# Side-chain swaps in a minibinder against an antibiotic biosynthesis monooxygenase

The target is an antibiotic biosynthesis monooxygenase from Terrabacteria group bacterium ANGP1. Its site combines a loop and helix near the N-terminus with a later helix and the loop that follows. The binder has 91 residues and meets the site with two helices. All structures and binding outcomes here are computed predictions, not measurements.

Target sequence: MIRTILRMTVHPGGEAEFERRFADLDVLGAAARVAGLRSGELLRPHGGGPYVVTATWDTPEAYQAWRDSAARKEVGAGLDPFVALSPDPEIYDVCHVHPLRR

Starting binder: NEEEELRELARRHAEFLRIYREDVQEHRNLEDRDLRREIFERIRRALEYYIEKIDEIIERLRRRGGRFERFRRIYRILRRILEILLRIVSR

Co-folded model of the target and the binder:
């Protein structure tokens, strides 16, 4: 299982539109349908800085299938106006998980 | 206060402009012309949106009167630089 972390610098003043567009395009839902996404979140910074999209995937191949998909290209085009070109995502092996109570 | 908020906003926009300028410079001489065109098309869409938002800010500051004229000038300079970048990526 791997985790990806993508940092996105959102245009000043476009934050609310970006959040709505991310939800309307169902970005994480599209990833789940294409490629075996296990979980994902869009994170808003508390004190400034970039937004973060973080997700877990069954395998590196599942993530790569998402990266190469037409669905990813389509949702990316819908977000492009709000976001500076981001660096490549960071990729980690998940080596420990603490299960939550309940 | 409002003046401090406007300074911070202008600083954030100048930082955003620097990111786009660096991105254009990084990919300007990319040997793969199809990849370069694809990258520049994405940058172009973002710059067009950015110019639109800068124009909204300039108009808002105009309506608020002459005490904001210094900030209007800052945003007009940012707009000119964005237009230059837009021309580069649109070739």

Each candidate carries one or more swaps in the template, the best binder so far, and replaces it only if predicted to bind better.

## Charged side chains of helices 1 and 2

The first candidate, R42A, is flagged for lower predicted affinity. Binder Arg42, on helix 2, lies against target Asp80, and alanine probably lacks the reach to do so. The variant cannot be placed reliably, and the template stands.

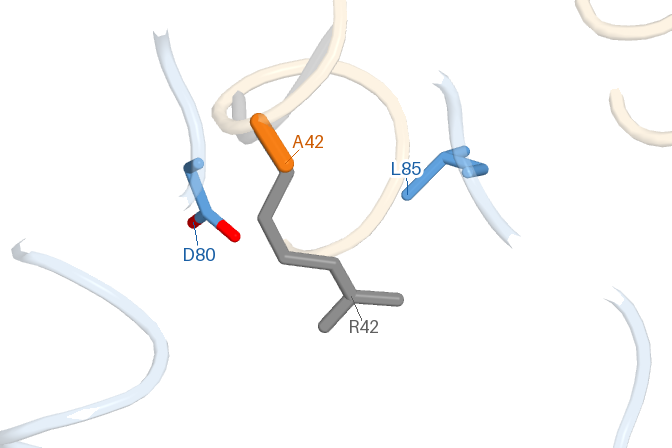
R42A overlaid on the earlier pose, with the old side chain in gray, the new in orange, and target Asp80 and Leu85 in blue. These views use one predicted model apiece and draw its polar contacts as dashes; the text goes by what most predictions agree on, which may be fewer bonds.

The candidate with R12N, I39Y and K53R is judged worse than the template in predicted binding. Binder Arg12 and Lys53 form salt bridges with target Glu15 and Glu17 respectively, while binder Ile39 grazes target Leu85. Asparagine cannot keep Arg12's charge pairing, but the new contacts are uncertain and no single swap can be blamed.

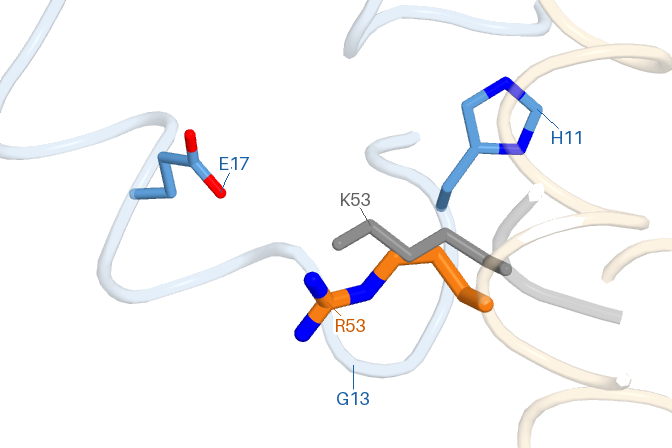
K53R with target His11, Gly13 and Glu17.

D23F and R45H, placed together in the template, shift predicted binding unfavorably. Binder Asp23 rests on target Leu85, and binder Arg45 pairs with target Asp80. No dependable complex emerges, though histidine, shorter and mostly neutral, is plausibly a poorer partner for that acid.

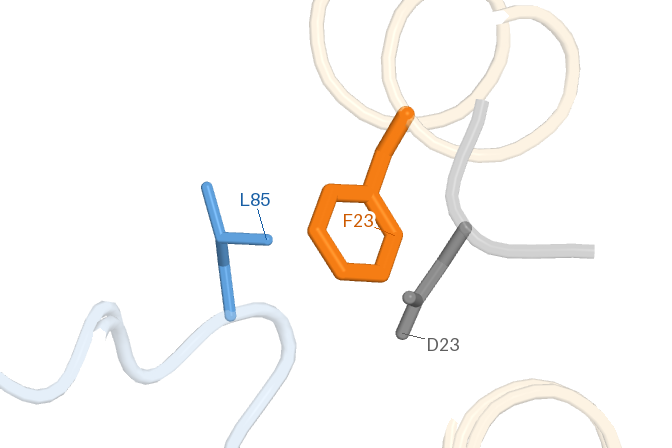
D23F with target Leu85.

## The target's Asp80–Leu85 segment

Predicted binding by the A46S candidate far surpasses that of the template. Binder Ala46, on helix 2, only brushes target Asp80, Pro81 and Val83. Serine sits against Pro81 and hydrogen-bonds to the Val83 backbone, which probably anchors the helix with little added bulk. Although binder Tyr20 loses its packing with target Ala84, this candidate becomes the template.

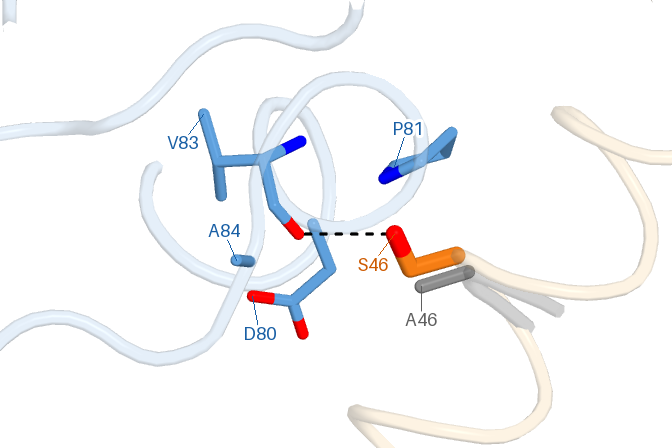
A46S with target Asp80, Pro81, Val83 and Ala84.

H13G with S46H is likely a large setback, and the model finds no clear binding position. Glycine removes the packing of binder His13 on target Pro12 and may loosen helix 1. Histidine may be too bulky for the place where binder Ser46 meets the target backbone.

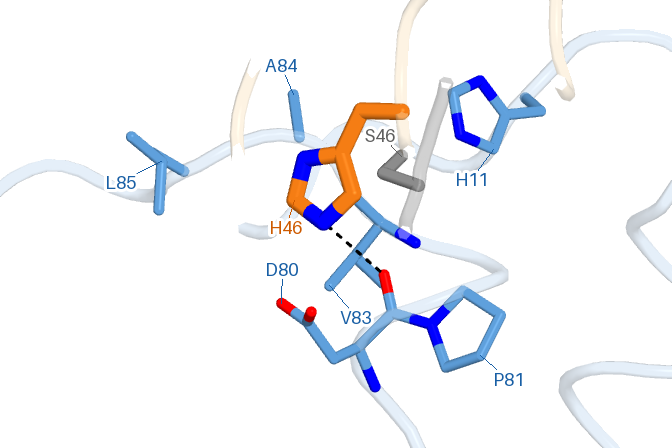
S46H with target His11, Asp80, Pro81 and Val83.

If I43N is introduced, the predicted verdict is impaired binding. Binder Ile43 packs against target Leu85, which asparagine hardly reaches, and binder Asp23 loses the hydrogen bond it makes to the Leu85 backbone in the template. This leucine appears to prefer a nonpolar neighbor on helix 2.

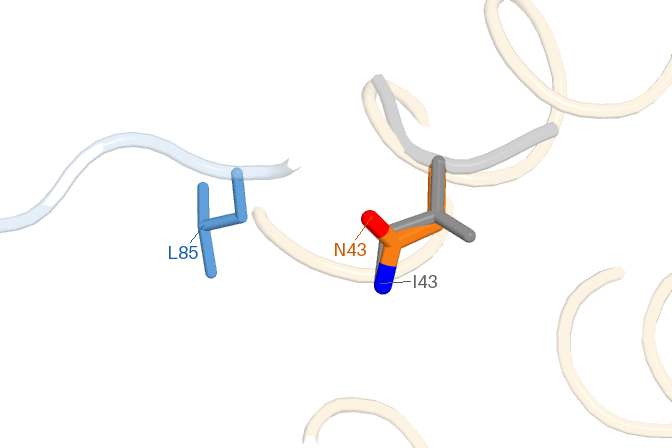
I43N with target Leu85.

D23L is flagged for a drop in predicted affinity. Leucine preserves the packing of binder Asp23 against target Leu85, but its side chain cannot hydrogen-bond to the backbone there. Binder Tyr20 regains target Ala84, which apparently does not make up for the loss.

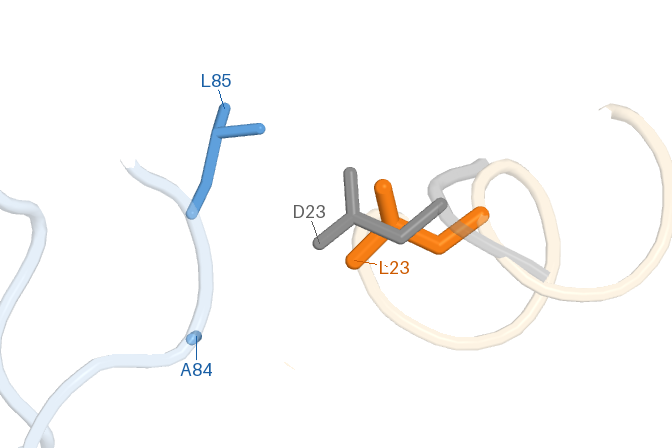
D23L with target Ala84 and Leu85.

## The His11 loop and the Val83 backbone

Compared with the template, the candidate with F16S and S46F is predicted to bind far worse. Binder Phe16 spans both target loops, touching Thr9, Val10, His11, Pro12 and Ala84. The swaps remove that broad ring and put another where the small Ser46 hydroxyl sits. Either could explain why no credible pose results.

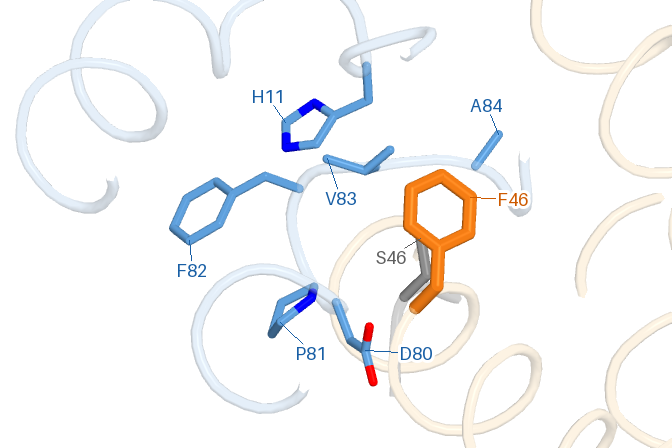
S46F with target His11 and Asp80 through Ala84.

F16E, on its own, shifts predicted binding very unfavorably. Glutamate hydrogen-bonds to target His11 and still touches Pro12 and Ala84, but gives up Thr9 and Val10. Elsewhere, binder Tyr20 regains target Ala84, while binder Asp23 leaves target Leu85 and binder Arg42 loses its salt bridge with target Asp80. A polar bond seems a poor substitute for the ring's wide nonpolar coverage.

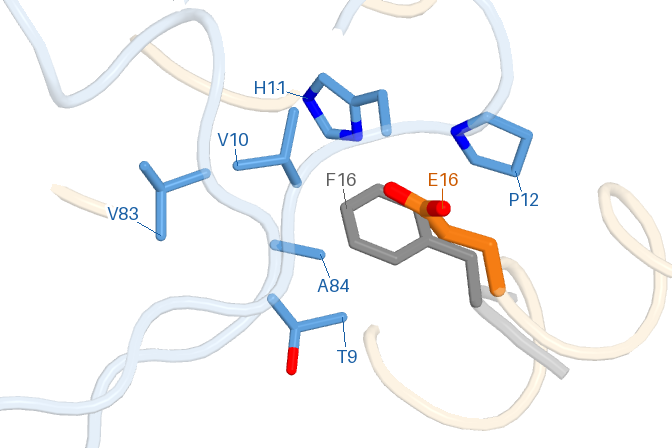
F16E with target Thr9 through Pro12, Val83 and Ala84.

Predicted binding with H13K and S46A trails far behind that of the template, and the bound arrangement is unresolved. Lysine replaces the binder histidine lying on target Pro12, and alanine removes the hydroxyl that bonds to target Val83. The earlier gain from A46S points to the missing hydroxyl, although H13K may contribute.

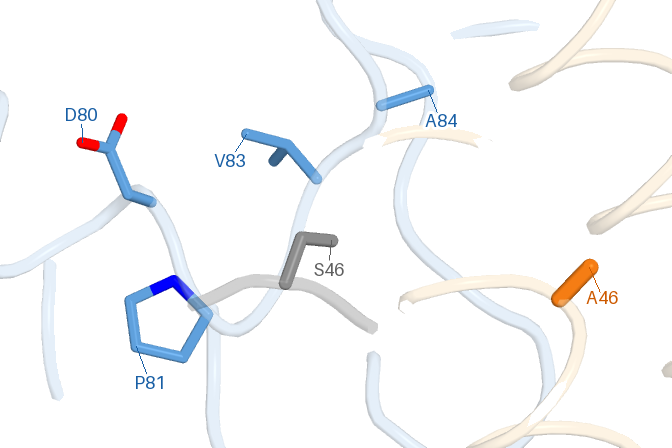
S46A overlaid on the earlier pose, with target Asp80, Pro81, Val83 and Ala84.

S46M is likely a major setback. Here binder Ser46 is replaced with nothing else changed, and that suffices to leave the binder without a trustworthy placement. Methionine cannot reproduce the hydrogen bond to target Val83 and is probably too long for the space beside target Pro81.

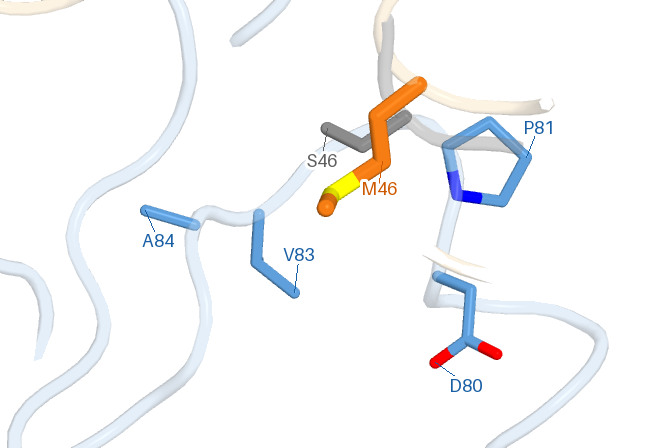
S46M with target Asp80, Pro81, Val83 and Ala84.

If Y20L, L47I and Y50F are introduced, binding is expected to improve. Binder Leu20 packs against target Ala84, whereas tyrosine only skims target Val83. Binder Phe50 keeps target His11 but drops Pro12, and binder position 47 has no steady target contact before or after.

Nearby, binder His13 gains a hydrogen bond to the target Pro12 backbone, and binder Ile19 meets target Ala84 and Leu85. Binder Asp23 parts from Leu85, and binder Arg42 loses its salt bridge to target Asp80. Helix 1 may be seating better, but the credit cannot be divided. All three swaps enter the template.

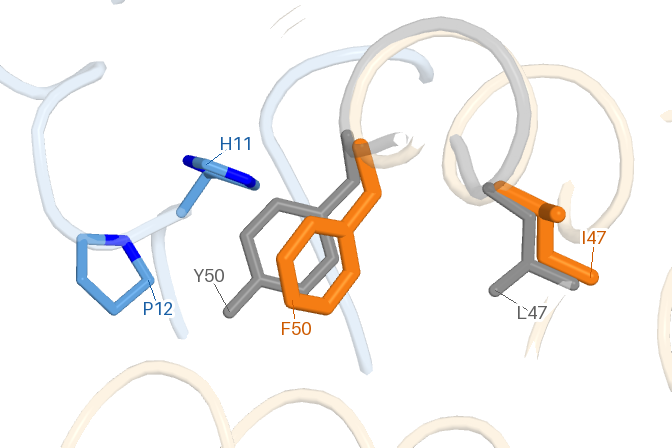
Y50F and L47I with target His11 and Pro12.

## Around target Asp80 and Leu85

R42Q is flagged for higher predicted affinity and is carried forward. Glutamine lies against target Asp80 as arginine does, and this template has no salt bridge at position 42 to lose. Binder Asp23 recovers its packing and backbone hydrogen bond at target Leu85, while binder Ile19 loses its contacts. The local contact does not explain the gain, which may be indirect.

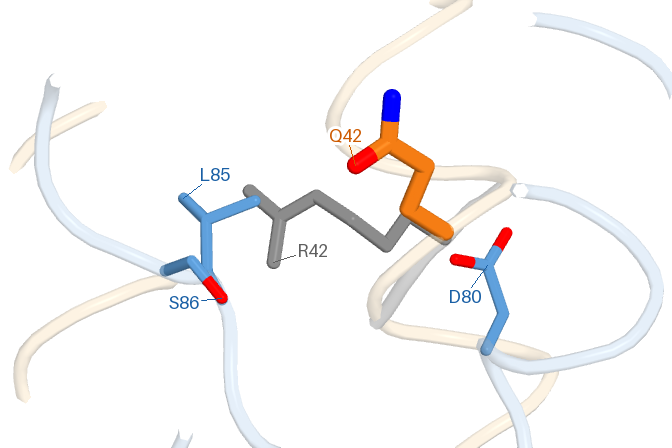
R42Q with target Asp80, Leu85 and Ser86.

The D23Q candidate is judged about equivalent to the template in modelled binding. Glutamine keeps both the packing and the backbone hydrogen bond at target Leu85, suggesting that the charge is dispensable. Binder Gln42 picks up Leu85, and binder Lys53 loses its packing on target His11. The template retains Asp23.

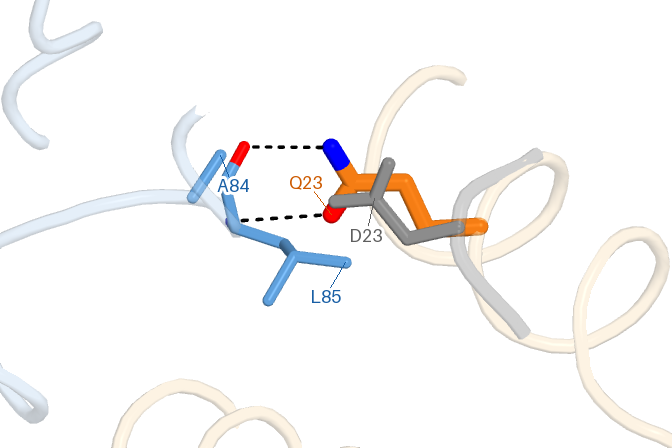
D23Q with target Ala84 and Leu85.

Q42I and S46V together shift predicted binding sharply for the worse. Binder Ile42 still touches target Asp80, but Val46 loses serine's hydrogen bond and makes only glancing contact with target Asp80, Pro81 and Val83. Binder Phe16 also loses Val83. The missing hydroxyl is the likelier cause, though it is not isolated here.

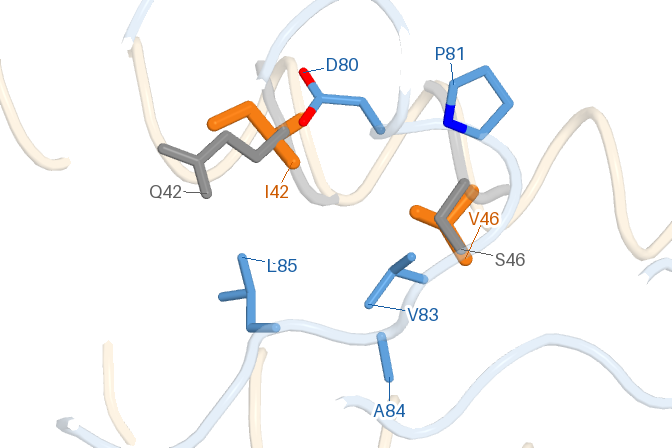
S46V and Q42I with target Asp80, Pro81, Val83 and Leu85.

Predicted binding with H27Y and Q42R surpasses that of the template. Binder Tyr27 rests on target Leu85, which histidine scarcely reaches. The restored Arg42 keeps glutamine's contact with target Asp80 and adds a salt bridge to it, plus packing on Leu85. Binder Ile43 and Tyr49 gain packing on target Leu85 and Glu17 respectively, while binder Asp23 loses its hydrogen bond. Fuller enclosure of Leu85 may explain the gain, and both swaps are kept.

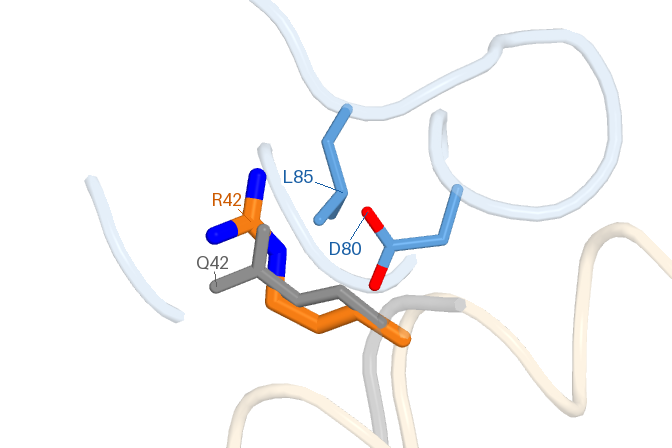
Q42R with target Asp80 and Leu85.

## The interface as a whole

This last candidate is the best overall and is predicted to bind far better than the start, with a confidently modelled interface. It carries Y20L, H27Y, A46S, L47I and Y50F.

Final binder: NEEEELRELARRHAEFLRILREDVQEYRNLEDRDLRREIFERIRRSIEYFIEKIDEIIERLRRRGGRFERFRRIYRILRRILEILLRIVSR

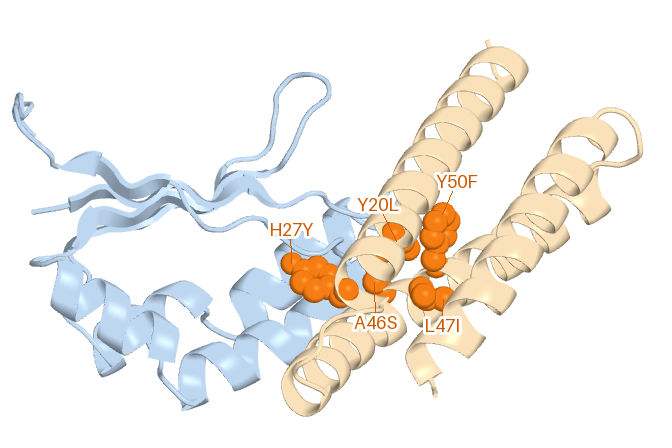
The final complex, with the target in pale blue, the binder in pale orange and side chains that differ from the start as orange spheres.

The predictions most clearly favor serine at binder position 46, where a small hydroxyl reaches the target Val83 backbone, and phenylalanine at 16, across both target loops. Around target Ala84 and Leu85, they favor a nonpolar residue at binder position 43 and a polar one, aspartate or glutamine, at 23. Binder Leu20, Tyr27 and Phe50 supply further packing, though each is supported only in combination with other swaps.

The favored design also matches target acids with binder bases: Glu15 with Arg12, Glu17 with Lys53, and Asp80 with Arg42 and Arg45. Binder Tyr49 hydrogen-bonds to target Glu17 and links target His11 with Pro81 and Phe82. Binder position 42 suits a long polar side chain, arginine or glutamine depending on its neighbors. The predictions disfavor alanine at 42, asparagine at 43, leucine at 23 and, above all, an acid at 16 or a bulky or nonpolar residue at 46.